# An antibody against a winged helix-turn-helix protein

The binder covers a lysine-rich face of helices and loops, dotted with acidic and hydrophobic side chains. This surface belongs to a winged helix-turn-helix domain-containing protein from Alloprevotella, and the binder is an antibody Fv.

Target sequence: MFTEKVGELAGKIWVALNENGKLTGKELKKYIKVRADKELYLGLGWLLREDKIDVTESDKEILVVLK

Starting design: VH: EVQLVESGGGLVQPGGSLRLSCAASGFTFSDYDMNWVRQAPGKGLEWVGEIHIKRFKYTTHYAESVKGRFTISRDDSKNSLYLQMNSLKTEDTAVYYCAREEFFEDSSGNNYFYFDPWGQGTTVTVSS VL: DIVMTQTPLSLSVTPGQPASISCKSSQSLDSLAFPSFLNWVLQKPGQSPQRLIYEISNRFSGVPDRFSGSGSGTDFTLKISRVEAEDVGVYYCMQIGEVSTFGQGTKLEIK

Structure prediction before any mutation:
Amino acid sequence: MFTEKVGELAGKIWVALNENGKLTGKELKKYIKVRADKELYLGLGWLLREDKIDVTESDKEILVVLK
Amino acid sequence: EVQLVESGGGLVQPGGSLRLSCAASGFTFSDYDMNWVRQAPGKGLEWVGEIHIKRFKYTTHYAESVKGRFTISRDDSKNSLYLQMNSLKTEDTAVYYCAREEFFEDSSGNNYFYFDPWGQGTTVTVSS
Amino acid sequence: DIVMTQTPLSLSVTPGQPASISCKSSQSLDSLAFPSFLNWVLQKPGQSPQRLIYEISNRFSGVPDRFSGSGSGTDFTLKISRVEAEDVGVYYCMQIGEVSTFGQGTKLEIK
Repeated sequence: MFTEKVGELAGKIWVALNENGKLTGKELKKYIKVRADKELYLGLGWLLREDKIDVTESDKEILVVLK
Repeated sequence: EVQLVESGGGLVQPGGSLRLSCAASGFTFSDYDMNWVRQAPGKGLEWVGEIHIKRFKYTTHYAESVKGRFTISRDDSKNSLYLQMNSLKTEDTAVYYCAREEFFEDSSGNNYFYFDPWGQGTTVTVSS
Repeated sequence: DIVMTQTPLSLSVTPGQPASISCKSSQSLDSLAFPSFLNWVLQKPGQSPQRLIYEISNRFSGVPDRFSGSGSGTDFTLKISRVEAEDVGVYYCMQIGEVSTFGQGTKLEIK
């Protein structure tokens, strides 16, 4: 199921943030080895919906932190 | 010229310990995740483990065959990667390579990972 | 851990003839949550491993265009359109992920 795959990705992102503190989008992609932005944003959307993270935007980069 | 040079291999008895080093030059060592890979005599390549950069808290991952016995560390001020091997078994006999983990993002935003370069290897023999 | 299975394990080829090496993974490398990056590595006799192809089909600089990679999901292939003497060695597929793994290797020899 696609829903399960996105949930697994969200869990992996949560663990990465818990281990490393706040991370940029590029740092998240490097650390968890995600292929591209669209996969990353699916997992971030899940965590945002669950109110688990804050995302701050700047010109070309996002910063992600656990609540 | 980007180079990795392993050292510290030798003969050790089962149950013993040995520490390998990998000296890096020609690149900013602290920017790269690093890996150890081994090759038993006449056998294929086997991944041993990975250590991340300081930004990722030097987090490590290990192959199940070495977990709990081997410890990867690095000293960014010395451009050096280490492998501490404890409780050695005859099955640990191999040539040990270090490899730099390259990451890049293309113009379309896709990410890629590969190992480059590889060191020349150092030989560990675990024998009675 | 993802098991990488190569076939054949040994291949003897007349110079100028094609060669094909299969690599199959125990689970899809296109996973959304746990993606893996498929690479091919060559170890020539007496040498350290060296890069050959990254992400299934991309040749590194200096790799001749007679080498090509393809595949998706669980099934990947390395092809050499015309084998030359300098191509002898052991070819490994590998996946890079949180835990990285190699295939068993395919030894290419000249008849």

All structures and effects on binding are computed predictions, not measurements. Binder residues are marked heavy or light and numbered sequentially along each chain. Each variant is built on the running best, initially the starting design.

## Light-chain loops and the heavy CDR-H3 tip

Problem: How does light L32→I, in CDR-L1, stack up against the starting design on predicted binding?

Solution: Roughly level, so the change is not kept. Leucine rests against target F2, K5, V6, L9, E39 and L42. Isoleucine, equally hydrophobic but branched nearer the backbone, reaches only F2 and E39, at no evident cost.

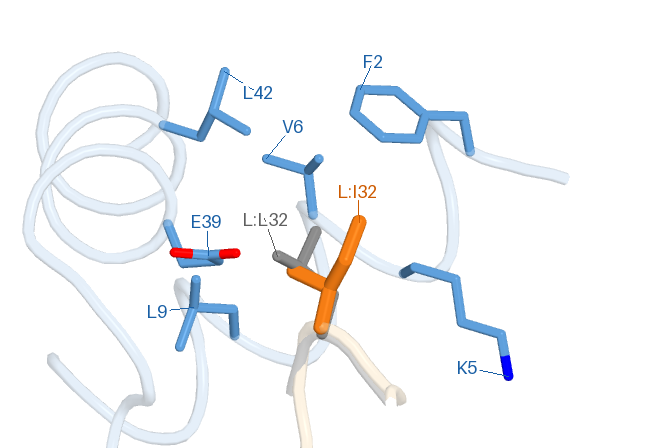
Light L32→I near target F2, L9 and E39, with the old side chain gray, the new one orange and target residues blue. Each close-up shows one of several predicted models, with close polar atoms joined by dashes; the text goes by what most predictions agree on, which may be fewer bonds.

Problem: Does light S31→N/A33→G/E98→Q strengthen or weaken the modelled complex?

Solution: It strengthens it and becomes the running best. In CDR-L1, asparagine brushes target K5 where serine has no lasting contact. Glycine gives up packing against target E8 and L9 but keeps the backbone hydrogen bond to K12. In CDR-L3, glutamine removes a charge at the edge of the interface. Light L32 also loses target L42. These contacts do not explain the gain or single out one change.

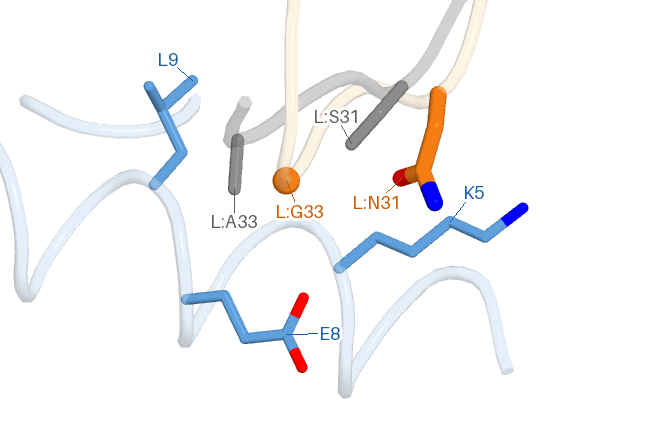
Light A33→G and S31→N beside target K5, E8 and L9.

Problem: True or false: heavy N110→F, in CDR-H3, is predicted to cost some binding.

Solution: False; predicted binding holds, and the running best stands. Asparagine grazes target R35 and A36, while phenylalanine settles against A36. An alanine probably offers the ring too little surface to matter.

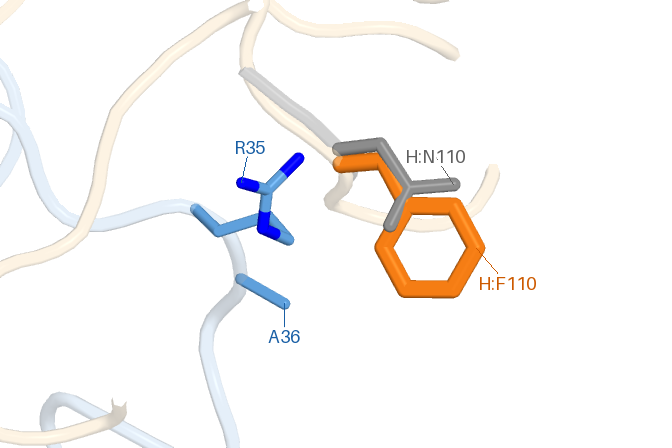
Heavy N110→F beside target R35 and A36.

Problem: Where does light I96→Y, in CDR-L3, stand against the running best on computed binding?

Solution: About even, so isoleucine stays. Tyrosine loses the packing against target K33. Elsewhere, heavy E105 gains a salt bridge to target K26, and light F34 meets target K38 and E39, which may offset the loss.

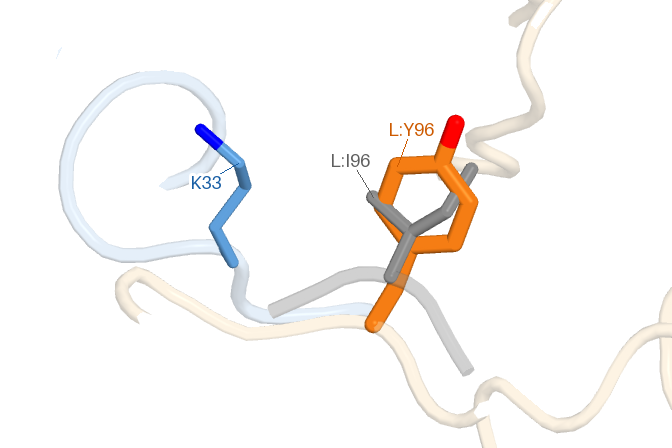
Light I96→Y with target K33.

## CDR-H2 and the other loops around the helices

Problem: Is heavy R55→Y, in CDR-H2, expected to strengthen or weaken the complex?

Solution: To weaken it, so arginine stays. Arginine forms a salt bridge with target E27 and a hydrogen bond to the K22 backbone. Tyrosine still lies against E27 and hydrogen-bonds to it, but apparently cannot replace the charge pairing and the backbone link.

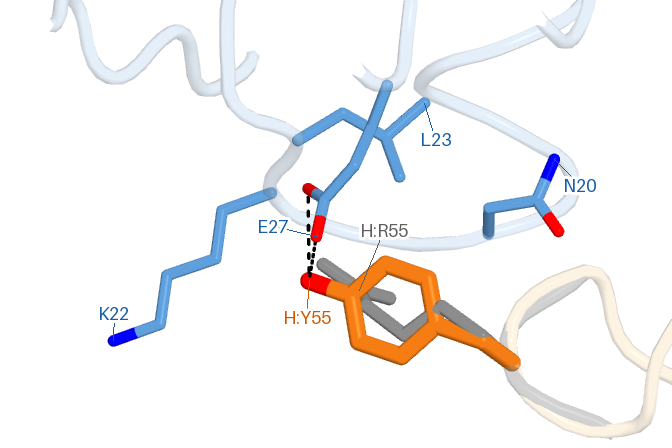
Heavy R55→Y near target K22, L23 and E27.

Problem: True or false: restoring alanine with light G33→A lowers predicted binding.

Solution: False; modelled binding is retained, and glycine remains in the running best. The methyl group recovers contact with target E8 and L9, the backbone bond to K12 persists, and heavy F56 loses target N20. The earlier three-change gain therefore seems not to depend on glycine.

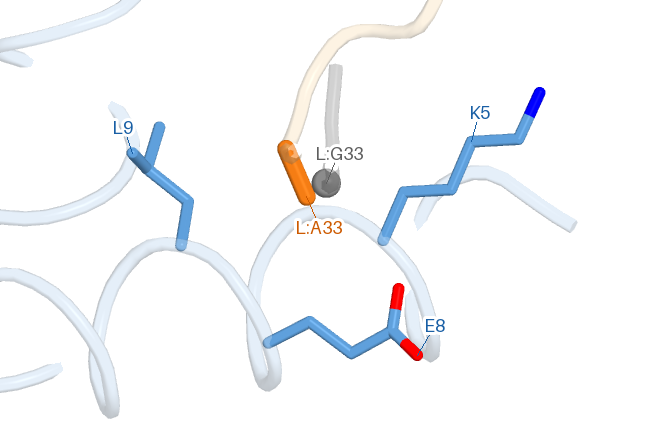
Light G33→A beside target K5, E8 and L9.

Problem: How does heavy N110→T compare with the running best on predicted binding?

Solution: Roughly level, and it is set aside. Asparagine skims target R35 and A36, threonine only R35. With both an aromatic and a small polar replacement tolerated, this side chain appears to contribute little.

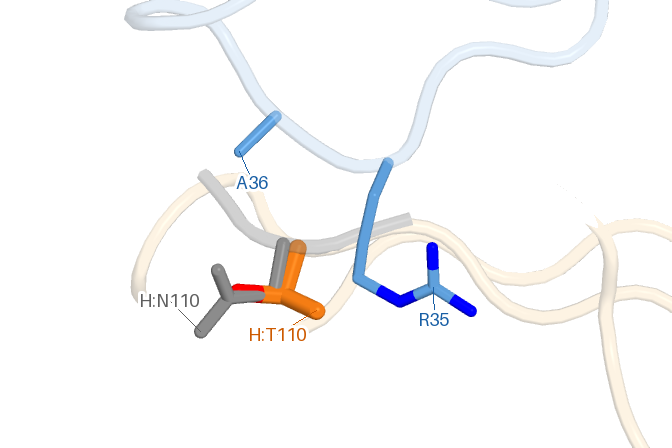
Heavy N110→T near target R35 and A36.

Problem: Does heavy H52→S, in CDR-H2, tighten or loosen the predicted complex?

Solution: It loosens it, so histidine stays. Its ring lies against target Y31, a contact the short serine cannot hold. Heavy R55 also stops packing against target E27, and light I96 against target K33, suggesting that histidine helps seat nearby parts of the interface.

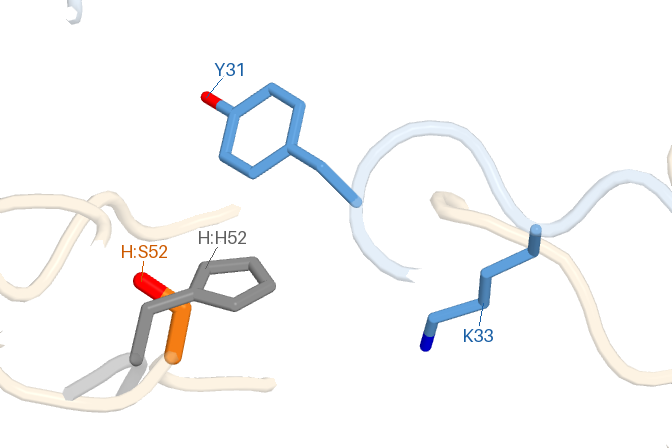
Heavy H52→S with target Y31 and K33.

Problem: True or false: heavy R55→N would give up some predicted binding.

Solution: True, and the change is dropped. Asparagine hydrogen-bonds to target E27 but loses the salt bridge and the link to the K22 backbone, while heavy F56 loses target N20. As with tyrosine, a neutral hydrogen bond seems a poor substitute for arginine's reach and charge.

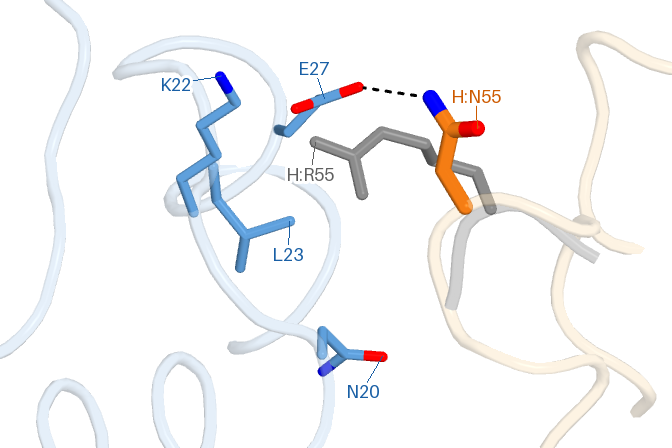
Heavy R55→N near target N20, K22 and E27.

## CDR-H3 and the target's basic loop

Problem: How does heavy F113→E measure up to the running best on modelled binding?

Solution: It falls behind and is not kept. Phenylalanine lies against target K30 and K33, whose long hydrocarbon stems suit a ring. Glutamate adds a salt bridge to K33 but leaves K30, and heavy F56 loses target N20. Covering both lysines appears to be worth more than another charge pair with K33, which already engages heavy E50 and E101.

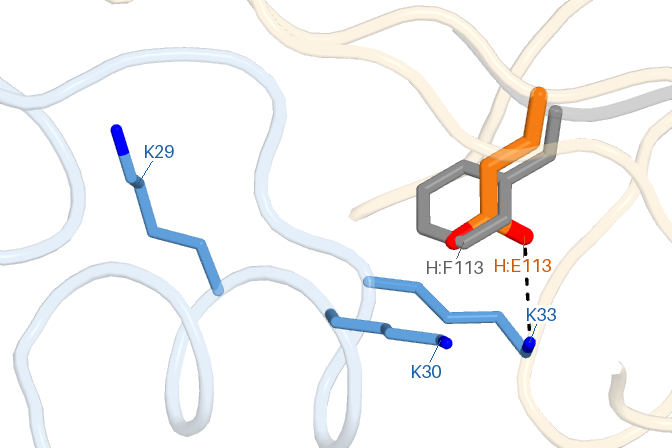
Heavy F113→E beside target K29, K30 and K33.

Problem: Does heavy N111→S strengthen or weaken the computed complex?

Solution: It strengthens it, giving a new running best. Serine keeps the hydrogen bond to the target V34 backbone, along with the packing and backbone-to-backbone bond with R35. It drops asparagine's side-chain bond to the R35 backbone, and heavy K57 leaves target N20. The smaller side chain may fit this loop more easily, though the contacts alone do not show why.

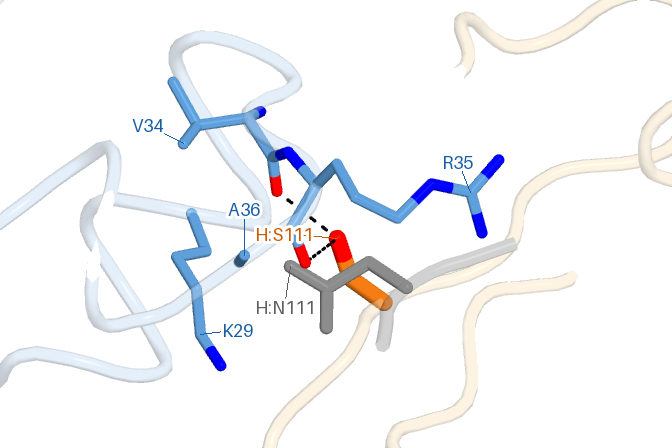
Heavy N111→S beside target V34, R35 and A36.

Problem: True or false: heavy Y112→E is expected to reduce binding.

Solution: False; predicted binding is about the same, and tyrosine stays. Glutamate makes a salt bridge to target R35 where tyrosine has no stable contact. However, backbone hydrogen bonds from heavy D31 to target K30 and from light S36 to target R35 disappear, perhaps cancelling the benefit.

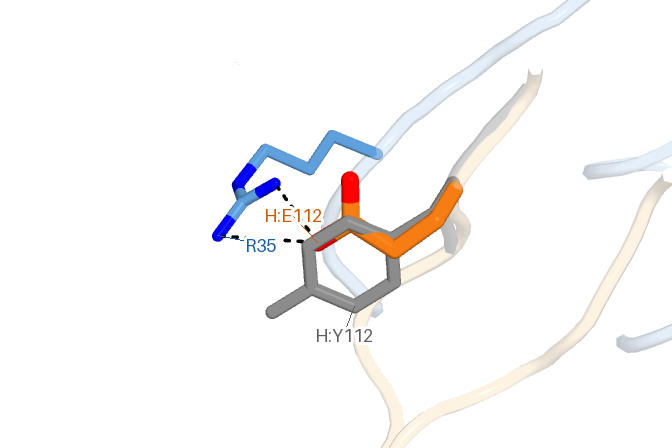
Heavy Y112→E with target R35.

## CDR-L1 and the target's first helix

Problem: How does light P35→W stack up against the running best on predicted binding?

Solution: Roughly level, so proline stays. Proline only brushes target R35, whereas tryptophan spreads across E8, L9, K12 and K33. Light F34 gains target K5, V6 and L9, and light L32 loses target E39. A broader footprint does not by itself improve the prediction.

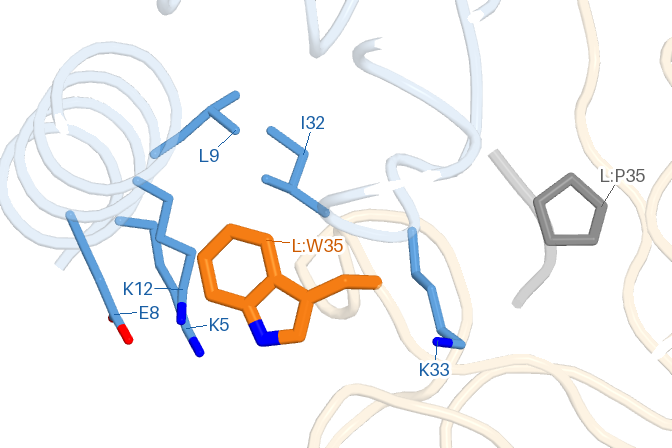
Light P35→W near target E8, L9, K12 and K33, with the old binder laid onto the new pose.

Problem: On the present running best, does light L32→I strengthen or weaken the modelled complex?

Solution: It strengthens it and is carried forward. Isoleucine keeps target F2 and E39 and trades K5 for hydrophobic L9. Heavy F103 gains target K29, light F34 gains target E8 and light P35 gains target K33, while heavy D31 loses its bond to target K30. The same change is neutral in the starting design, so its value seems to depend on the surrounding sequence.

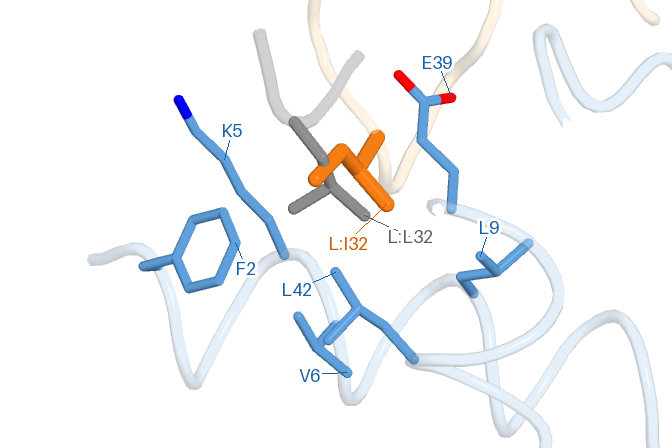
Light L32→I among target F2, K5, L9 and E39.

## Across the heavy and light loops

Problem: True or false: heavy F56→P/light G33→R/light F34→Y would cost predicted binding.

Solution: True, and none is kept. Proline holds target L23 and Y31 but loses phenylalanine's contacts with E27 and K30. Where glycine only grazes the helix, arginine packs against target K5 and E8, pairs with the E8 charge and bonds to K12 through its backbone. Tyrosine loses the packing against target E8 and K12. Lost aromatic packing may outweigh the new bonds, but other contacts shift too, and no change is isolated.

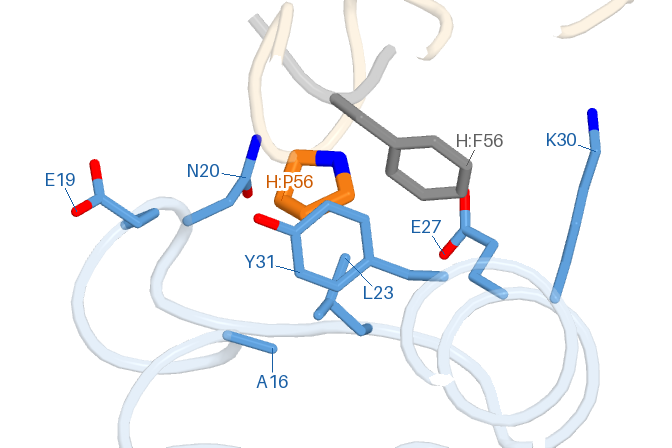
Heavy F56→P near target L23, E27, K30 and Y31.

Problem: Where does heavy R55→I/light I32→L/light Q98→E place against the running best on computed binding?

Solution: Behind it, so the variant is dropped. Heavy I55 touches target E27 without the salt bridge or the K22 backbone bond. Light L32 trades target L9 for K5, and light E98, like glutamine, only skims target K12 and K33. The result fits the separate tests at heavy 55 and light 32, though each change's share is unknown.

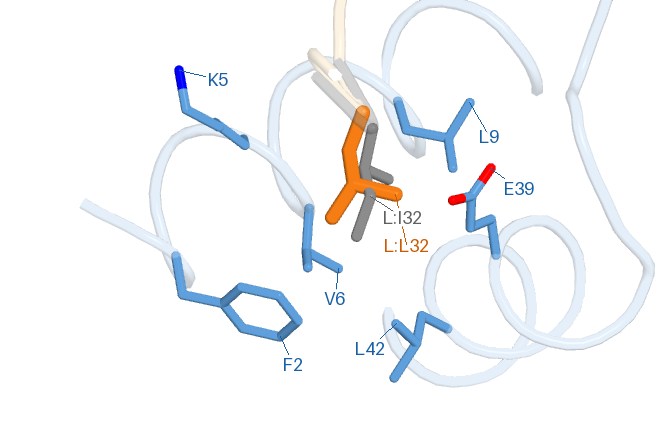
Light I32→L among target F2, K5, L9 and E39.

Problem: Does heavy S111→W strengthen or weaken the predicted complex?

Solution: It weakens it greatly, and serine stays. Tryptophan keeps the contacts with target R35 and reaches K26, K29 and K30, but loses the bond to the V34 backbone. Heavy F103 stops packing against target K26 and K29, and heavy E105 against target K26. The bulky ring probably crowds its own neighbours off the helix.

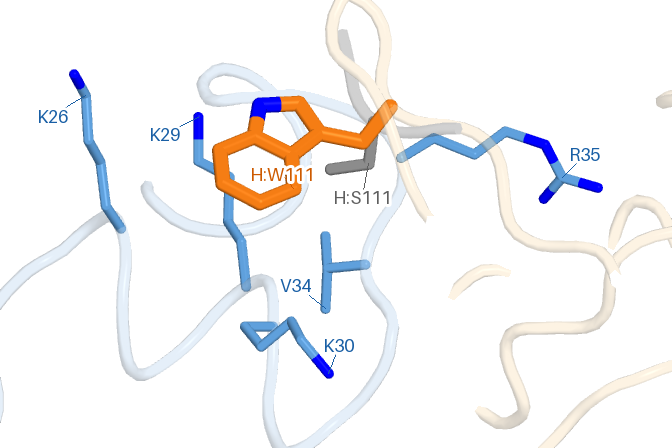
Heavy S111→W near target K26, K29, K30, V34 and R35.

Problem: True or false: heavy S108→D, in CDR-H3, is predicted to sacrifice some binding.

Solution: False; modelled binding holds, and the running best is unchanged. Serine just brushes target D37, and aspartate makes no lasting contact, so there seems little to gain or lose.

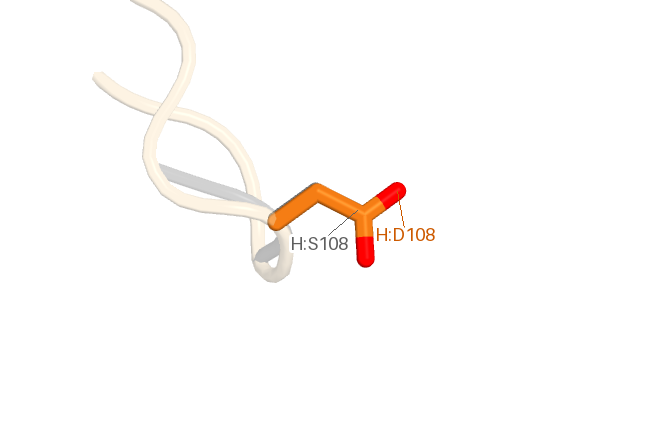
Heavy S108→D, with no target residue close enough to draw.

## The whole interface

The best design overall carries heavy N111→S and light S31→N/L32→I/A33→G/E98→Q. It is predicted to bind far better than the starting design, with a confidently modelled interface.

Final design: VH: EVQLVESGGGLVQPGGSLRLSCAASGFTFSDYDMNWVRQAPGKGLEWVGEIHIKRFKYTTHYAESVKGRFTISRDDSKNSLYLQMNSLKTEDTAVYYCAREEFFEDSSGNSYFYFDPWGQGTTVTVSS VL: DIVMTQTPLSLSVTPGQPASISCKSSQSLDNIGFPSFLNWVLQKPGQSPQRLIYEISNRFSGVPDRFSGSGSGTDFTLKISRVEAEDVGVYYCMQIGQVSTFGQGTKLEIK

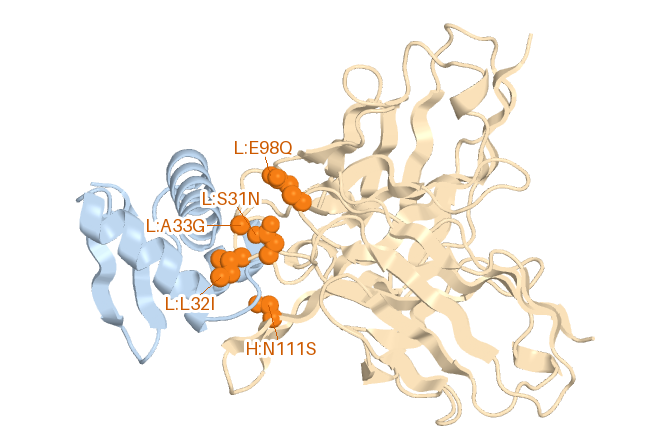
The final complex, with the target pale blue, the binder pale orange and side chains that differ from the start as orange spheres.

In CDR-H2, the predictions favor arginine at heavy 55, reaching target E27 and the K22 backbone, and a ring at heavy 52 against target Y31. Heavy F56 covers the adjoining patch, though it is never changed alone.

In CDR-H3, they favor an aromatic side chain at heavy 113 across target K30 and K33, and a small hydrogen-bonding serine at heavy 111 against the target's loop backbone. Untested salt bridges join heavy E50 and E101 to target K33, heavy E105 to target K29, and light E55 to target R35. In CDR-L1, isoleucine at light 32 is favored against target F2 and L9 once the other retained changes are present.

The predictions argue against neutral replacements at heavy 55, shrinking heavy 52, swapping the ring at heavy 113 for an acid and, above all, bulk at heavy 111. Extra contacts from heavy 110, heavy 112 or light 35 bring no clear predicted gain.